Mutations in a minibinder against a cyanobacterial serine/threonine kinase

The target was a non-specific serine/threonine protein kinase from Cyanophyceae, possibly a single domain of it.

Target sequence: MTSFPDFAAHGFQVIKELGHNSEGGRFTYLAKRLSDNCDAVVKQFQFSKSAGWDGFSAIEREIQSLQGLSHRGIPKYLDKFETDNGYCLVTEYFPADTLAVGRSFTPDQIKQIAVQILEILVHLQERMPPVIHRDVKPENILADNYLNVYLIDFGFARVGQ

Starting binder sequence: MDNEFLIFLFEILDEINSPKFQEKFKDRISQFAKELKESDDFQEVFDDFKEDFIEVKEKIKKQ

A model of the two together, with the target as the first chain:
């Protein structure tokens, strides 16, 4: 018995769950893209009364925001697909922990993190029209073992606002 | 510099996550990023940014 959705018809094999909000009907998975065996993130909105328009609207906003962006610190949009019980967004996977995880950083490392966050925000502000993430917090910022920094979760983002 | 600086930075960035700040603060964020990269005095650069942030915040409140 599998505890994961079967996305093989859409070209993805789920490896593990990365997170969920059952009340919002949103689930996030690490998956392998079958065509090239690359890691990807699959975000699923499952159809339900409690998930309603808010969950669906968040995924559509994230797709629209990401499709216009190209930056090393922002996950690339890869794909979208509909299933019998949901709607899915596929993005680039970064093998890194959030800044919400307890880690100690030296002052120089803190400077490097801050500069990279600011440069990502500058990139967003320079878009025509600008992209506003609207949910910048430690839980949405990743830092890997080489101190590369990434901004994730554009579900609240707005274009032009 | 410690994690306390990052926590405070996120609080500032969260507040400028509104359209009202974008018009007034867009160029300042770019300037701040450049100043951080070039300066040996991290705290001074941050204090200057904080002063500019407070000024814009007060200006928005008057509207």
């Amino acid at each position: 018995m599998t505890s994961f959705p079967d996305f093989a018809a859409h070209g993805f094999q789920v490896i593990k769950e990365l997170g969920h909000n059952s009340e919002g009907g949103r689930f996030t998975y690490l998956a392998k893209r079958l065509s090239d065996n690359c890691d990807a993130v699959v975000k699923q909105f499952q159809f339900s009364k409690s998930a309603g328009w808010d969950g669906f609207s968040a995924i559509e906003r994230e797709i629209q925001s990401l499709q216009g962006l190209s930056h090393r610190g922002i996950p690339k949009y890869l794909d979208k697909f509909e299933t019998d019980n949901g709607y899915c967004l596929v993005t680039e996977y970064f093998p890194a922990d959030t800044l919400a995880v307890g880690r100690s950083f030296t002052p120089d490392q803190i400077k490097q993190i801050a500069v990279q966050i600011l440069e990502i925000l500058v990139h967003l502000q320079e878009r025509m029209p600008p992209v506003i993430h609207r949910d910048v917090k430690p839980e949405n910022i990743l830092a890997d073992n080489y101190l590369n920094v990434y901004l994730i979760d554009f579900g609240f983002a707005r274009v032009g606002q | 510099m410690d994690n306390e600086f990052l926590i405070f930075l996120f609080e500032i960035l969260d507040e400028i996550n509104s359209p009202k700040f974008q018009e007034k603060f867009k160029d300042r964020i770019s300037q701040f990023a450049k100043e951080l990269k070039e300066s040996d005095d991290f705290q001074e650069v941050f204090d200057d940014f904080k002063e500019d942030f407070i000024e814009v915040k007060e200006k928005i409140k008057k509207q």

Nothing was tested in the laboratory; all structures and effects on binding are computed predictions.

Trial 1. Binder Lys37, a second-helix residue salt-bridged to target Glu119, was mutated to Tyr. The mutation was predicted to destabilize the complex, and the starting design remained the running best. The mutant could not be placed reliably on the target, leaving its contacts unknown, but an uncharged ring cannot replace a salt bridge.

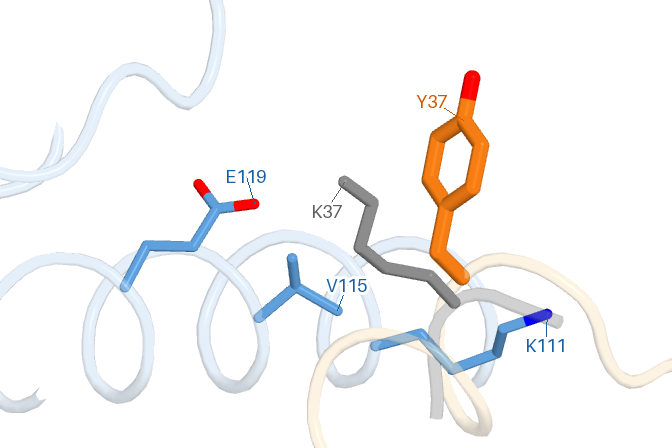
Lys37 to Tyr near target Lys111, Val115 and Glu119, with the old side chain gray, the new one orange and target residues blue. Throughout, dashed lines are the polar contacts of just the one model drawn; a bond that most other predictions lack is treated as absent in the text.

Trial 2. Binder Asn17 to Glu was combined with Leu36 to Phe. Asn17, in the first helix, had grazed the target loop from Ile132 to Val136; Leu36 had contacted target Val115 and made a backbone hydrogen bond to Lys111. The pair was computed to be unfavorable and was dropped. Glu17 met target Leu121, Ile132 and His133 and hydrogen-bonded to the loop backbone, while Phe36 lost the bond to Lys111. Neither mutation could be blamed individually.

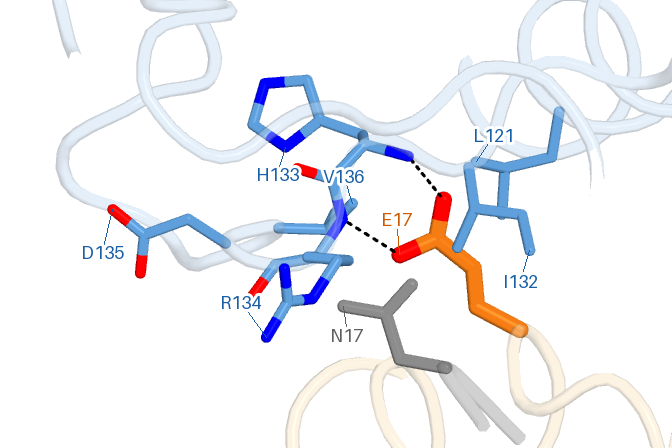
Asn17 to Glu beside target Leu121 and the loop from Ile132 to Val136.

Trial 3. Binder Phe10 to Met altered a first-helix residue seated against target Leu99, Ile117, Pro138 and Ile141. Predicted stability hardly changed, and Phe was retained. Met kept all four partners and added target Val136 and Lys137, suggesting that a flexible hydrophobic chain could fill this site as well as a ring.

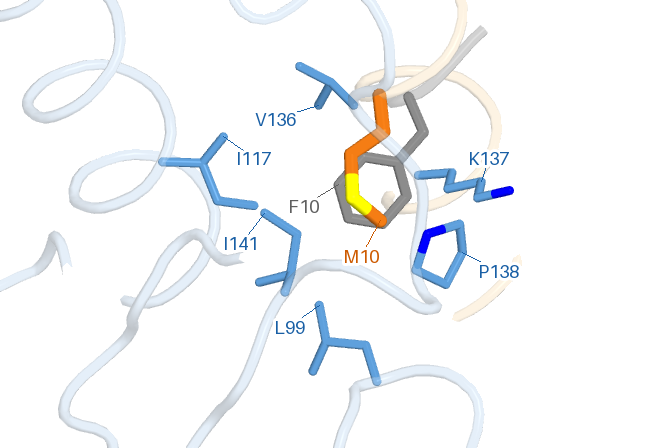
Phe10 to Met among target Leu99, Ile117, Pro138 and Ile141.

Trial 4. Binder Leu13, which lay against target Leu121, was shortened to Val. This was expected neither to help nor to hurt, and it was not adopted. Val still reached Leu121 and also touched target Val136, so the smaller hydrophobic side chain apparently sufficed.

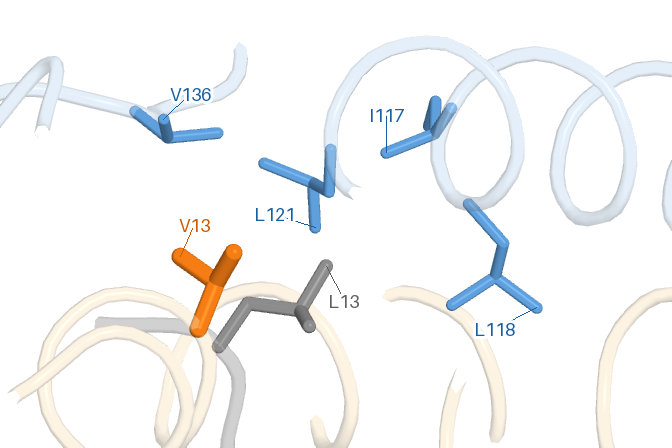
Leu13 to Val near target Leu121 and Val136.

Trial 5. At the start of the first helix, binder Asp2 to Leu replaced a residue that only brushed target Ile110. The computed effect was neutral, leaving the running best unchanged. Leu rested on Ile110, and binder Asp14 gained hydrogen bonds to the backbone of target Arg134 and Asp135, but these additions brought no evident benefit.

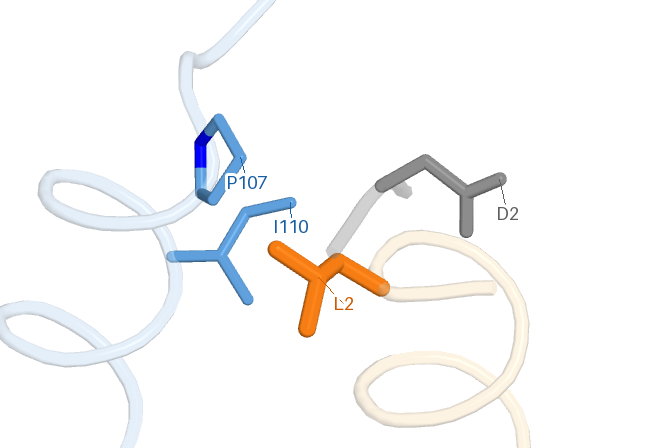
Asp2 to Leu near target Pro107 and Ile110.

Trial 6. Binder Asn17, in faint contact with target Ile132, His133, Arg134 and Val136, was mutated to Gln. The mutation was predicted to stabilize the complex and gave a new running best. Gln settled against target Leu121 and Ile132, and the backbone of binder Lys26 gained a hydrogen bond to target Gln125. Firmer engagement of this mixed hydrophobic and polar patch may explain the gain.

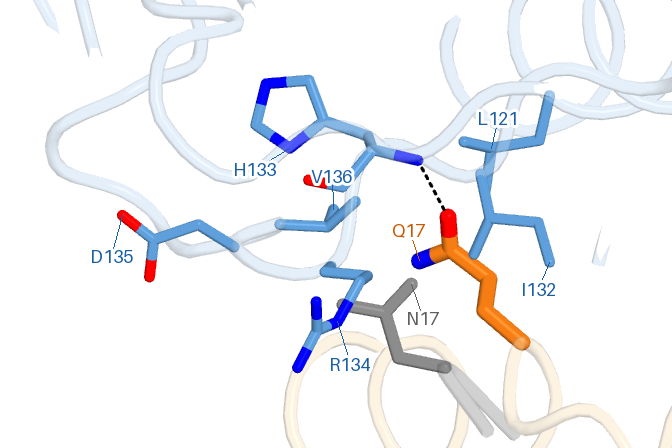
Asn17 to Gln beside target Leu121, Ile132, His133 and Arg134.

Trial 7. Binder Ile29 to Pro changed a second-helix position in marginal contact with target Val122 and Gln125. With no clear effect on predicted stability, it was set aside. Pro likewise only skimmed these residues and target Leu118. Proline usually strains a helix, but no such penalty was apparent.

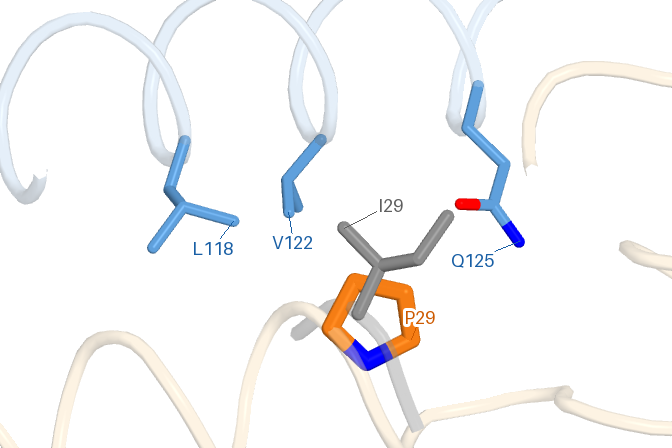
Ile29 to Pro near target Leu118, Val122 and Gln125.

Trial 8. Binder Asp2, which had no persistent target contact in the running best, was lengthened to Glu. This was computed to be neutral and was not kept. Glu reached target Ile110, as Leu had, suggesting again that contact from this end of the helix mattered little.

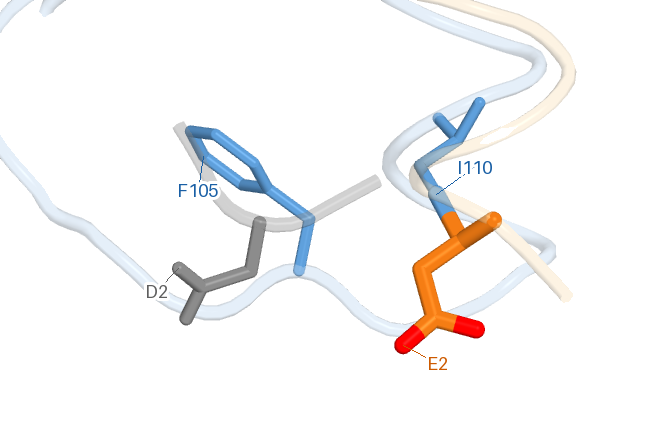
Asp2 to Glu near target Phe105 and Ile110, with the old binder laid onto the new pose.

Trial 9. Binder Lys26 to Leu replaced a second-helix residue that lay against target Gln125 and hydrogen-bonded to it through its own backbone. The mutation was expected to hurt substantially and was rejected. Leu still touched Gln125, but the bond disappeared. Since Leu has the same backbone groups, the branched side chain may have shifted the helix against this polar residue.

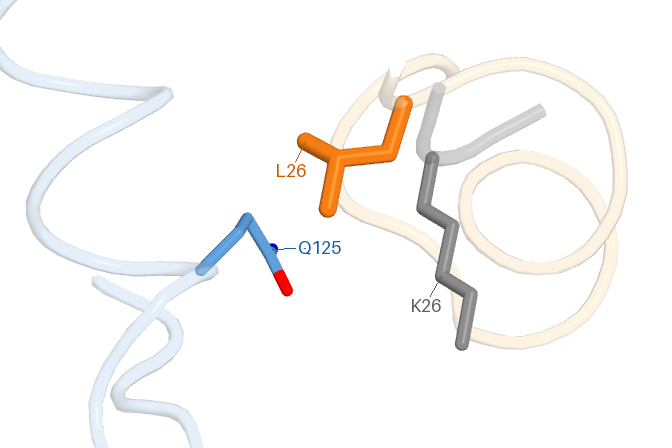
Lys26 to Leu beside target Gln125.

Trial 10. Binder Phe10 to Ser was paired with Ala33 to Lys. Phe10 had contacted target Leu99, Ile117, Val136, Lys137, Pro138 and Ile141, while Ala33, in the second helix, had rested on target Leu118. Together they were predicted to destabilize the complex, and both were discarded. Ser retained only Lys137; Lys33 touched Leu118 and target Glu119. Emptying the hydrophobic site was the likelier cause, although the mutations were not separated.

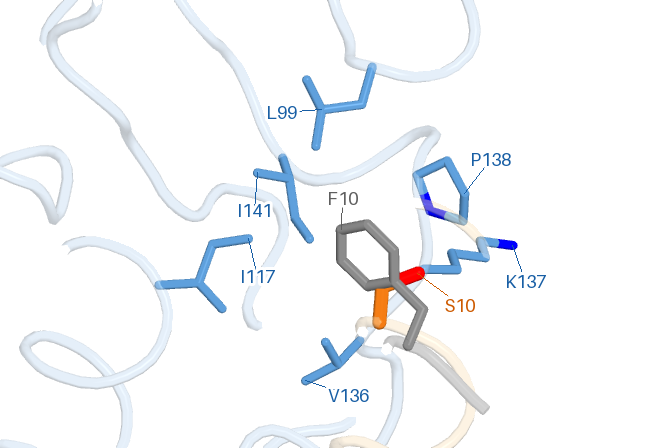
Phe10 to Ser among target Leu99, Ile117, Lys137, Pro138 and Ile141.

Trial 11. Binder Phe32, lying against target Leu118 from the second helix, was mutated to Thr. The result was computed to be unfavorable, so Phe stayed. Thr still contacted Leu118, but its small, partly polar side chain probably buried less hydrophobic surface and may have supported the binder's fold less well.

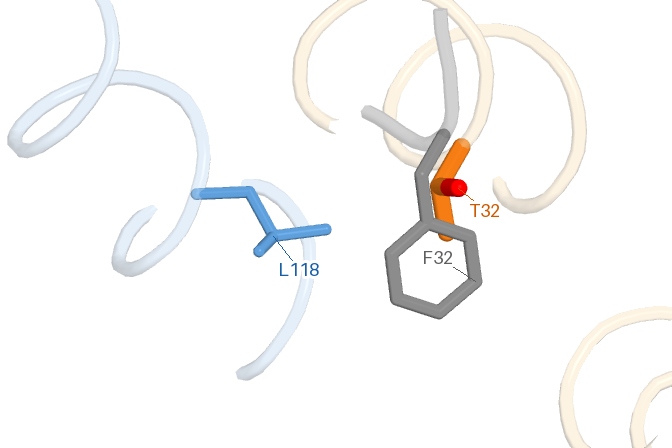
Phe32 to Thr beside target Leu118.

Trial 12. Binder Gln17 to Asp shortened the side chain that contacted target Leu121 and Ile132. It was expected to make little difference, and Gln was retained. Asp instead touched target His133 and Val136 and hydrogen-bonded to the backbone of His133 and Arg134. These bonds may have offset the lost packing, so length alone did not account for the preferences at this position.

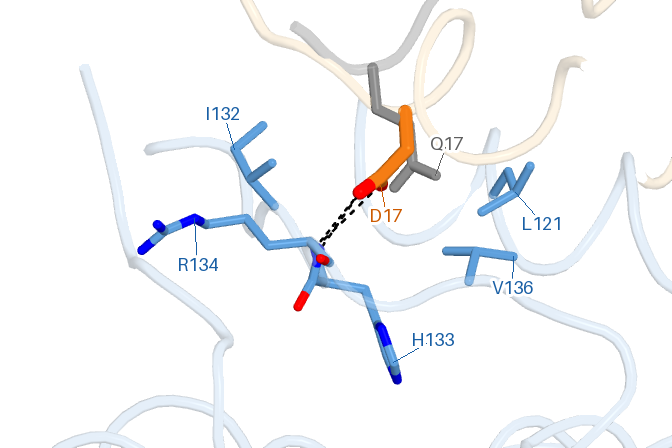
Gln17 to Asp near target Leu121, Ile132, His133, Arg134 and Val136.

Trial 13. Binder Lys37, which lay across target Val115 and paired with Glu119, was mutated to Gly. A large destabilization was predicted, and the mutation was dropped. Gly made only glancing contact with target Lys111 and Val115. Like Tyr, it lacked the charge to pair with Glu119, a plausible shared cause; glycine also tends to weaken helices.

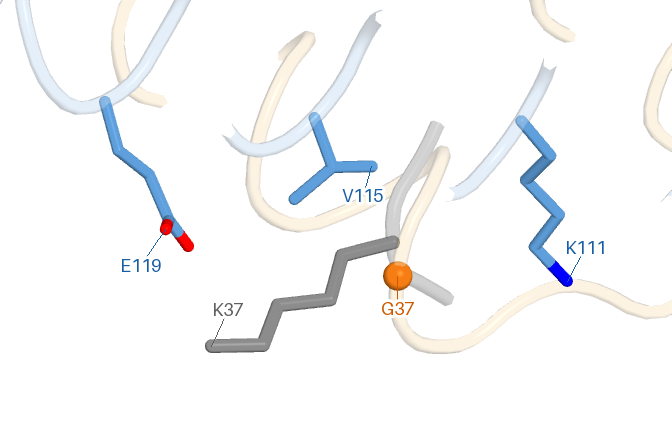
Lys37 to Gly near target Lys111, Val115 and Glu119.

Trial 14. Binder Phe32 to Ile accompanied Leu36 to Ala. Phe32 had contacted target Leu118, and Leu36 had covered target Ala114 and Val115. The combination was computed to be roughly neutral and was not carried forward. Ile maintained the Leu118 contact, perhaps being large and hydrophobic enough to stand in for Phe. Ala largely withdrew from the surface, while binder Asn3 gained a hydrogen bond to the backbone of target Arg103.

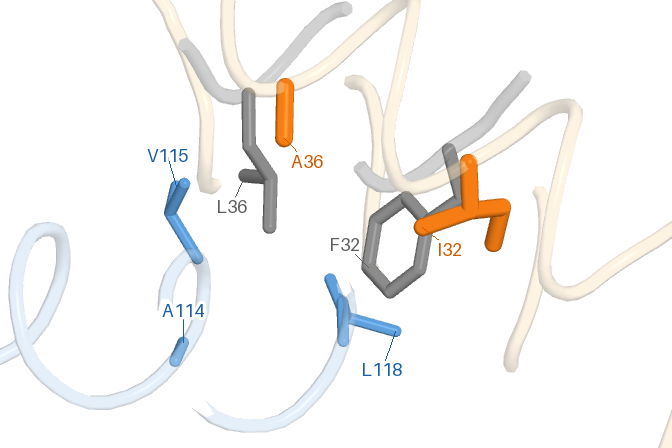
Leu36 to Ala and Phe32 to Ile near target Ala114, Val115 and Leu118.

Trial 15. In the third helix, binder Gln43 to Ile changed a residue with no stable target contact. The mutation was expected to help and joined the running best. Ile made no stable contact either, so the interface did not explain the result; an effect on the binder's own packing was possible.

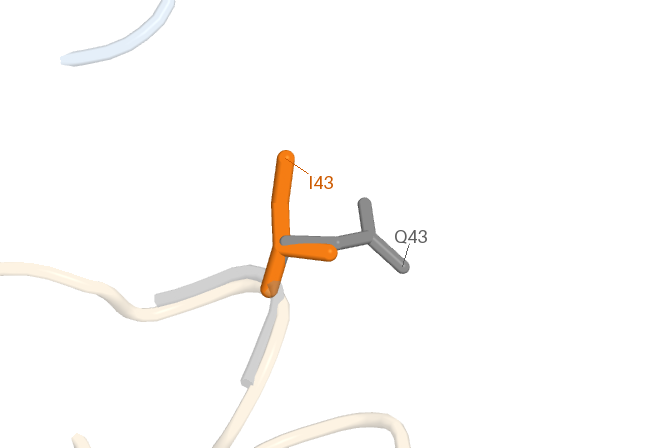
Gln43 to Ile, with no target residue close enough to be drawn.

Trial 16. Binder Asp14 to Tyr was combined with Phe32 to Val. Asp14, in the first helix, had brushed target Val136, and Phe32 had rested on target Leu118. The pair was computed to be strongly unfavorable and was rejected. Tyr remained marginal, Val scarcely reached Leu118, and hydrogen bonds from binder Gln17 to target His133 and binder Ser30 to target Gln125 vanished. Too little bulk at position 32 would fit the Thr result, but Tyr14 could also have contributed.

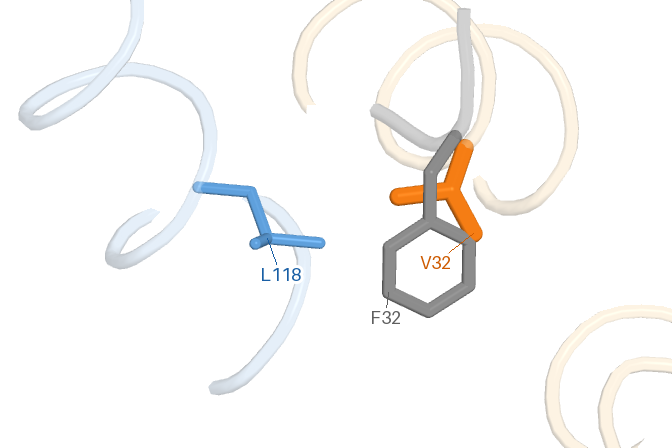
Phe32 to Val beside target Leu118.

Trial 17. Binder Gln22 to Phe and Ile29 to Val were introduced together in the second helix. Gln22 had only grazed target Ile132, and Ile29 had skimmed target Leu118, Val122 and Gln125. Predicted to stabilize the complex, the pair was taken into the running best. Phe lay against target Gln125, Pro130 and Ile132, whereas Val stayed as peripheral as Ile. Aromatic packing on the loop was the likelier source of the gain, though it was not tested alone.

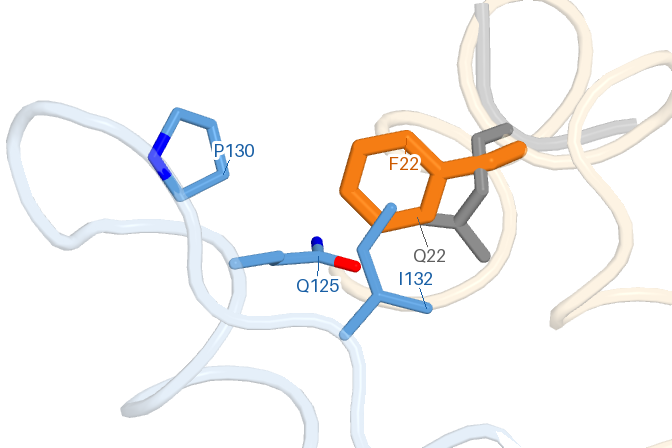
Gln22 to Phe against target Gln125, Pro130 and Ile132.

Trial 18. Binder Asp14 to Tyr was paired with Ala33 to Leu. Asp14 had lightly touched target Val136, and Ala33 had been just within reach of target Leu118 and Val122. No net effect on stability was predicted, and neither was kept. Tyr met target Asp135, and Leu spread over target Val115, Leu118, Glu119 and Val122 without evident reward. The tolerance of Tyr14 here pointed toward Val32 as the problem in trial 16, although the backgrounds differed.

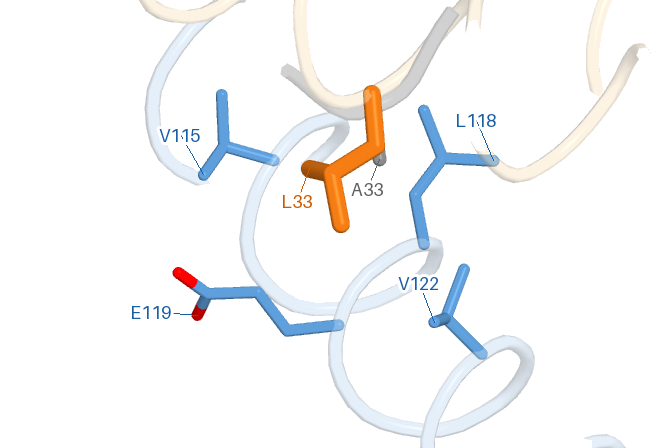
Ala33 to Leu near target Val115, Leu118, Glu119 and Val122.

Trial 19. Binder Phe42, a third-helix residue against target Pro107 and Lys111, was mutated to Tyr. The change was computed to be neutral, so Phe remained. Tyr kept Pro107 and exchanged Lys111 for target Ile110, suggesting that either ring suited this site.

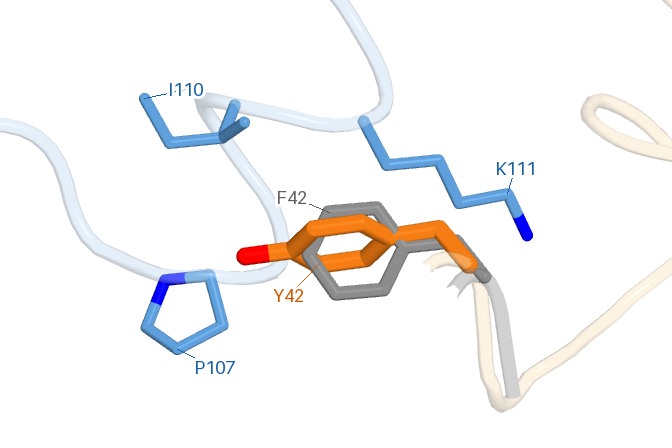
Phe42 to Tyr near target Pro107, Ile110 and Lys111.

The overall best design came from trial 17 and carried Asn17 to Gln, Gln22 to Phe, Ile29 to Val and Gln43 to Ile. It was predicted to form a much more stable complex than the starting design, with a confidently modelled interface.

Final binder sequence: MDNEFLIFLFEILDEIQSPKFFEKFKDRVSQFAKELKESDDFIEVFDDFKEDFIEVKEKIKKQ

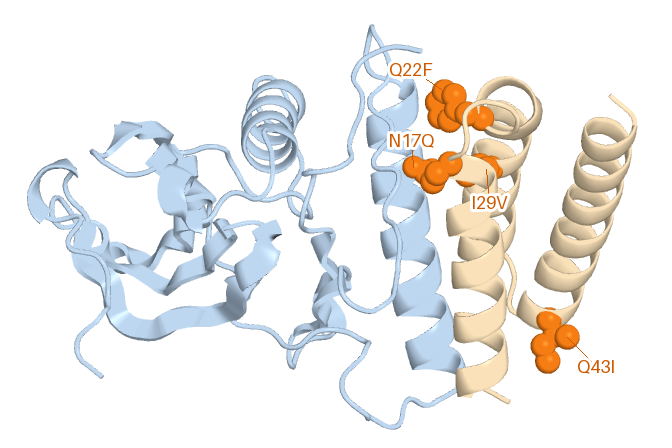
The final complex, with the target pale blue, the binder pale orange and side chains that differ from the start as orange spheres.

Overall, the predictions favored hydrophobic coverage of the target helix running from Pro107 to Gln125, supplied by binder Phe5, Leu6, Leu9, Leu13, Phe32, Leu36 and Phe42. They favored a large nonpolar side chain at binder position 10 (Phe or Met) against target Leu99, Ile117, Pro138 and Ile141, and another at position 32 (Phe, or possibly Ile) against target Leu118. Along the target loop from Pro130 to Val136, they favored Gln or Asp at binder position 17, both able to hydrogen-bond to the backbone, and probably Phe at position 22.

The preferred polar anchors were binder Lys37, paired with target Glu119, and binder Lys26, which with Ser30 hydrogen-bonded to target Gln125. Ile was favored at binder position 43 for reasons the contacts did not reveal. The predictions argued against replacing either lysine and against small side chains at position 32 and probably position 10, while extra contacts from positions 2, 14 and 33 offered no clear advantage.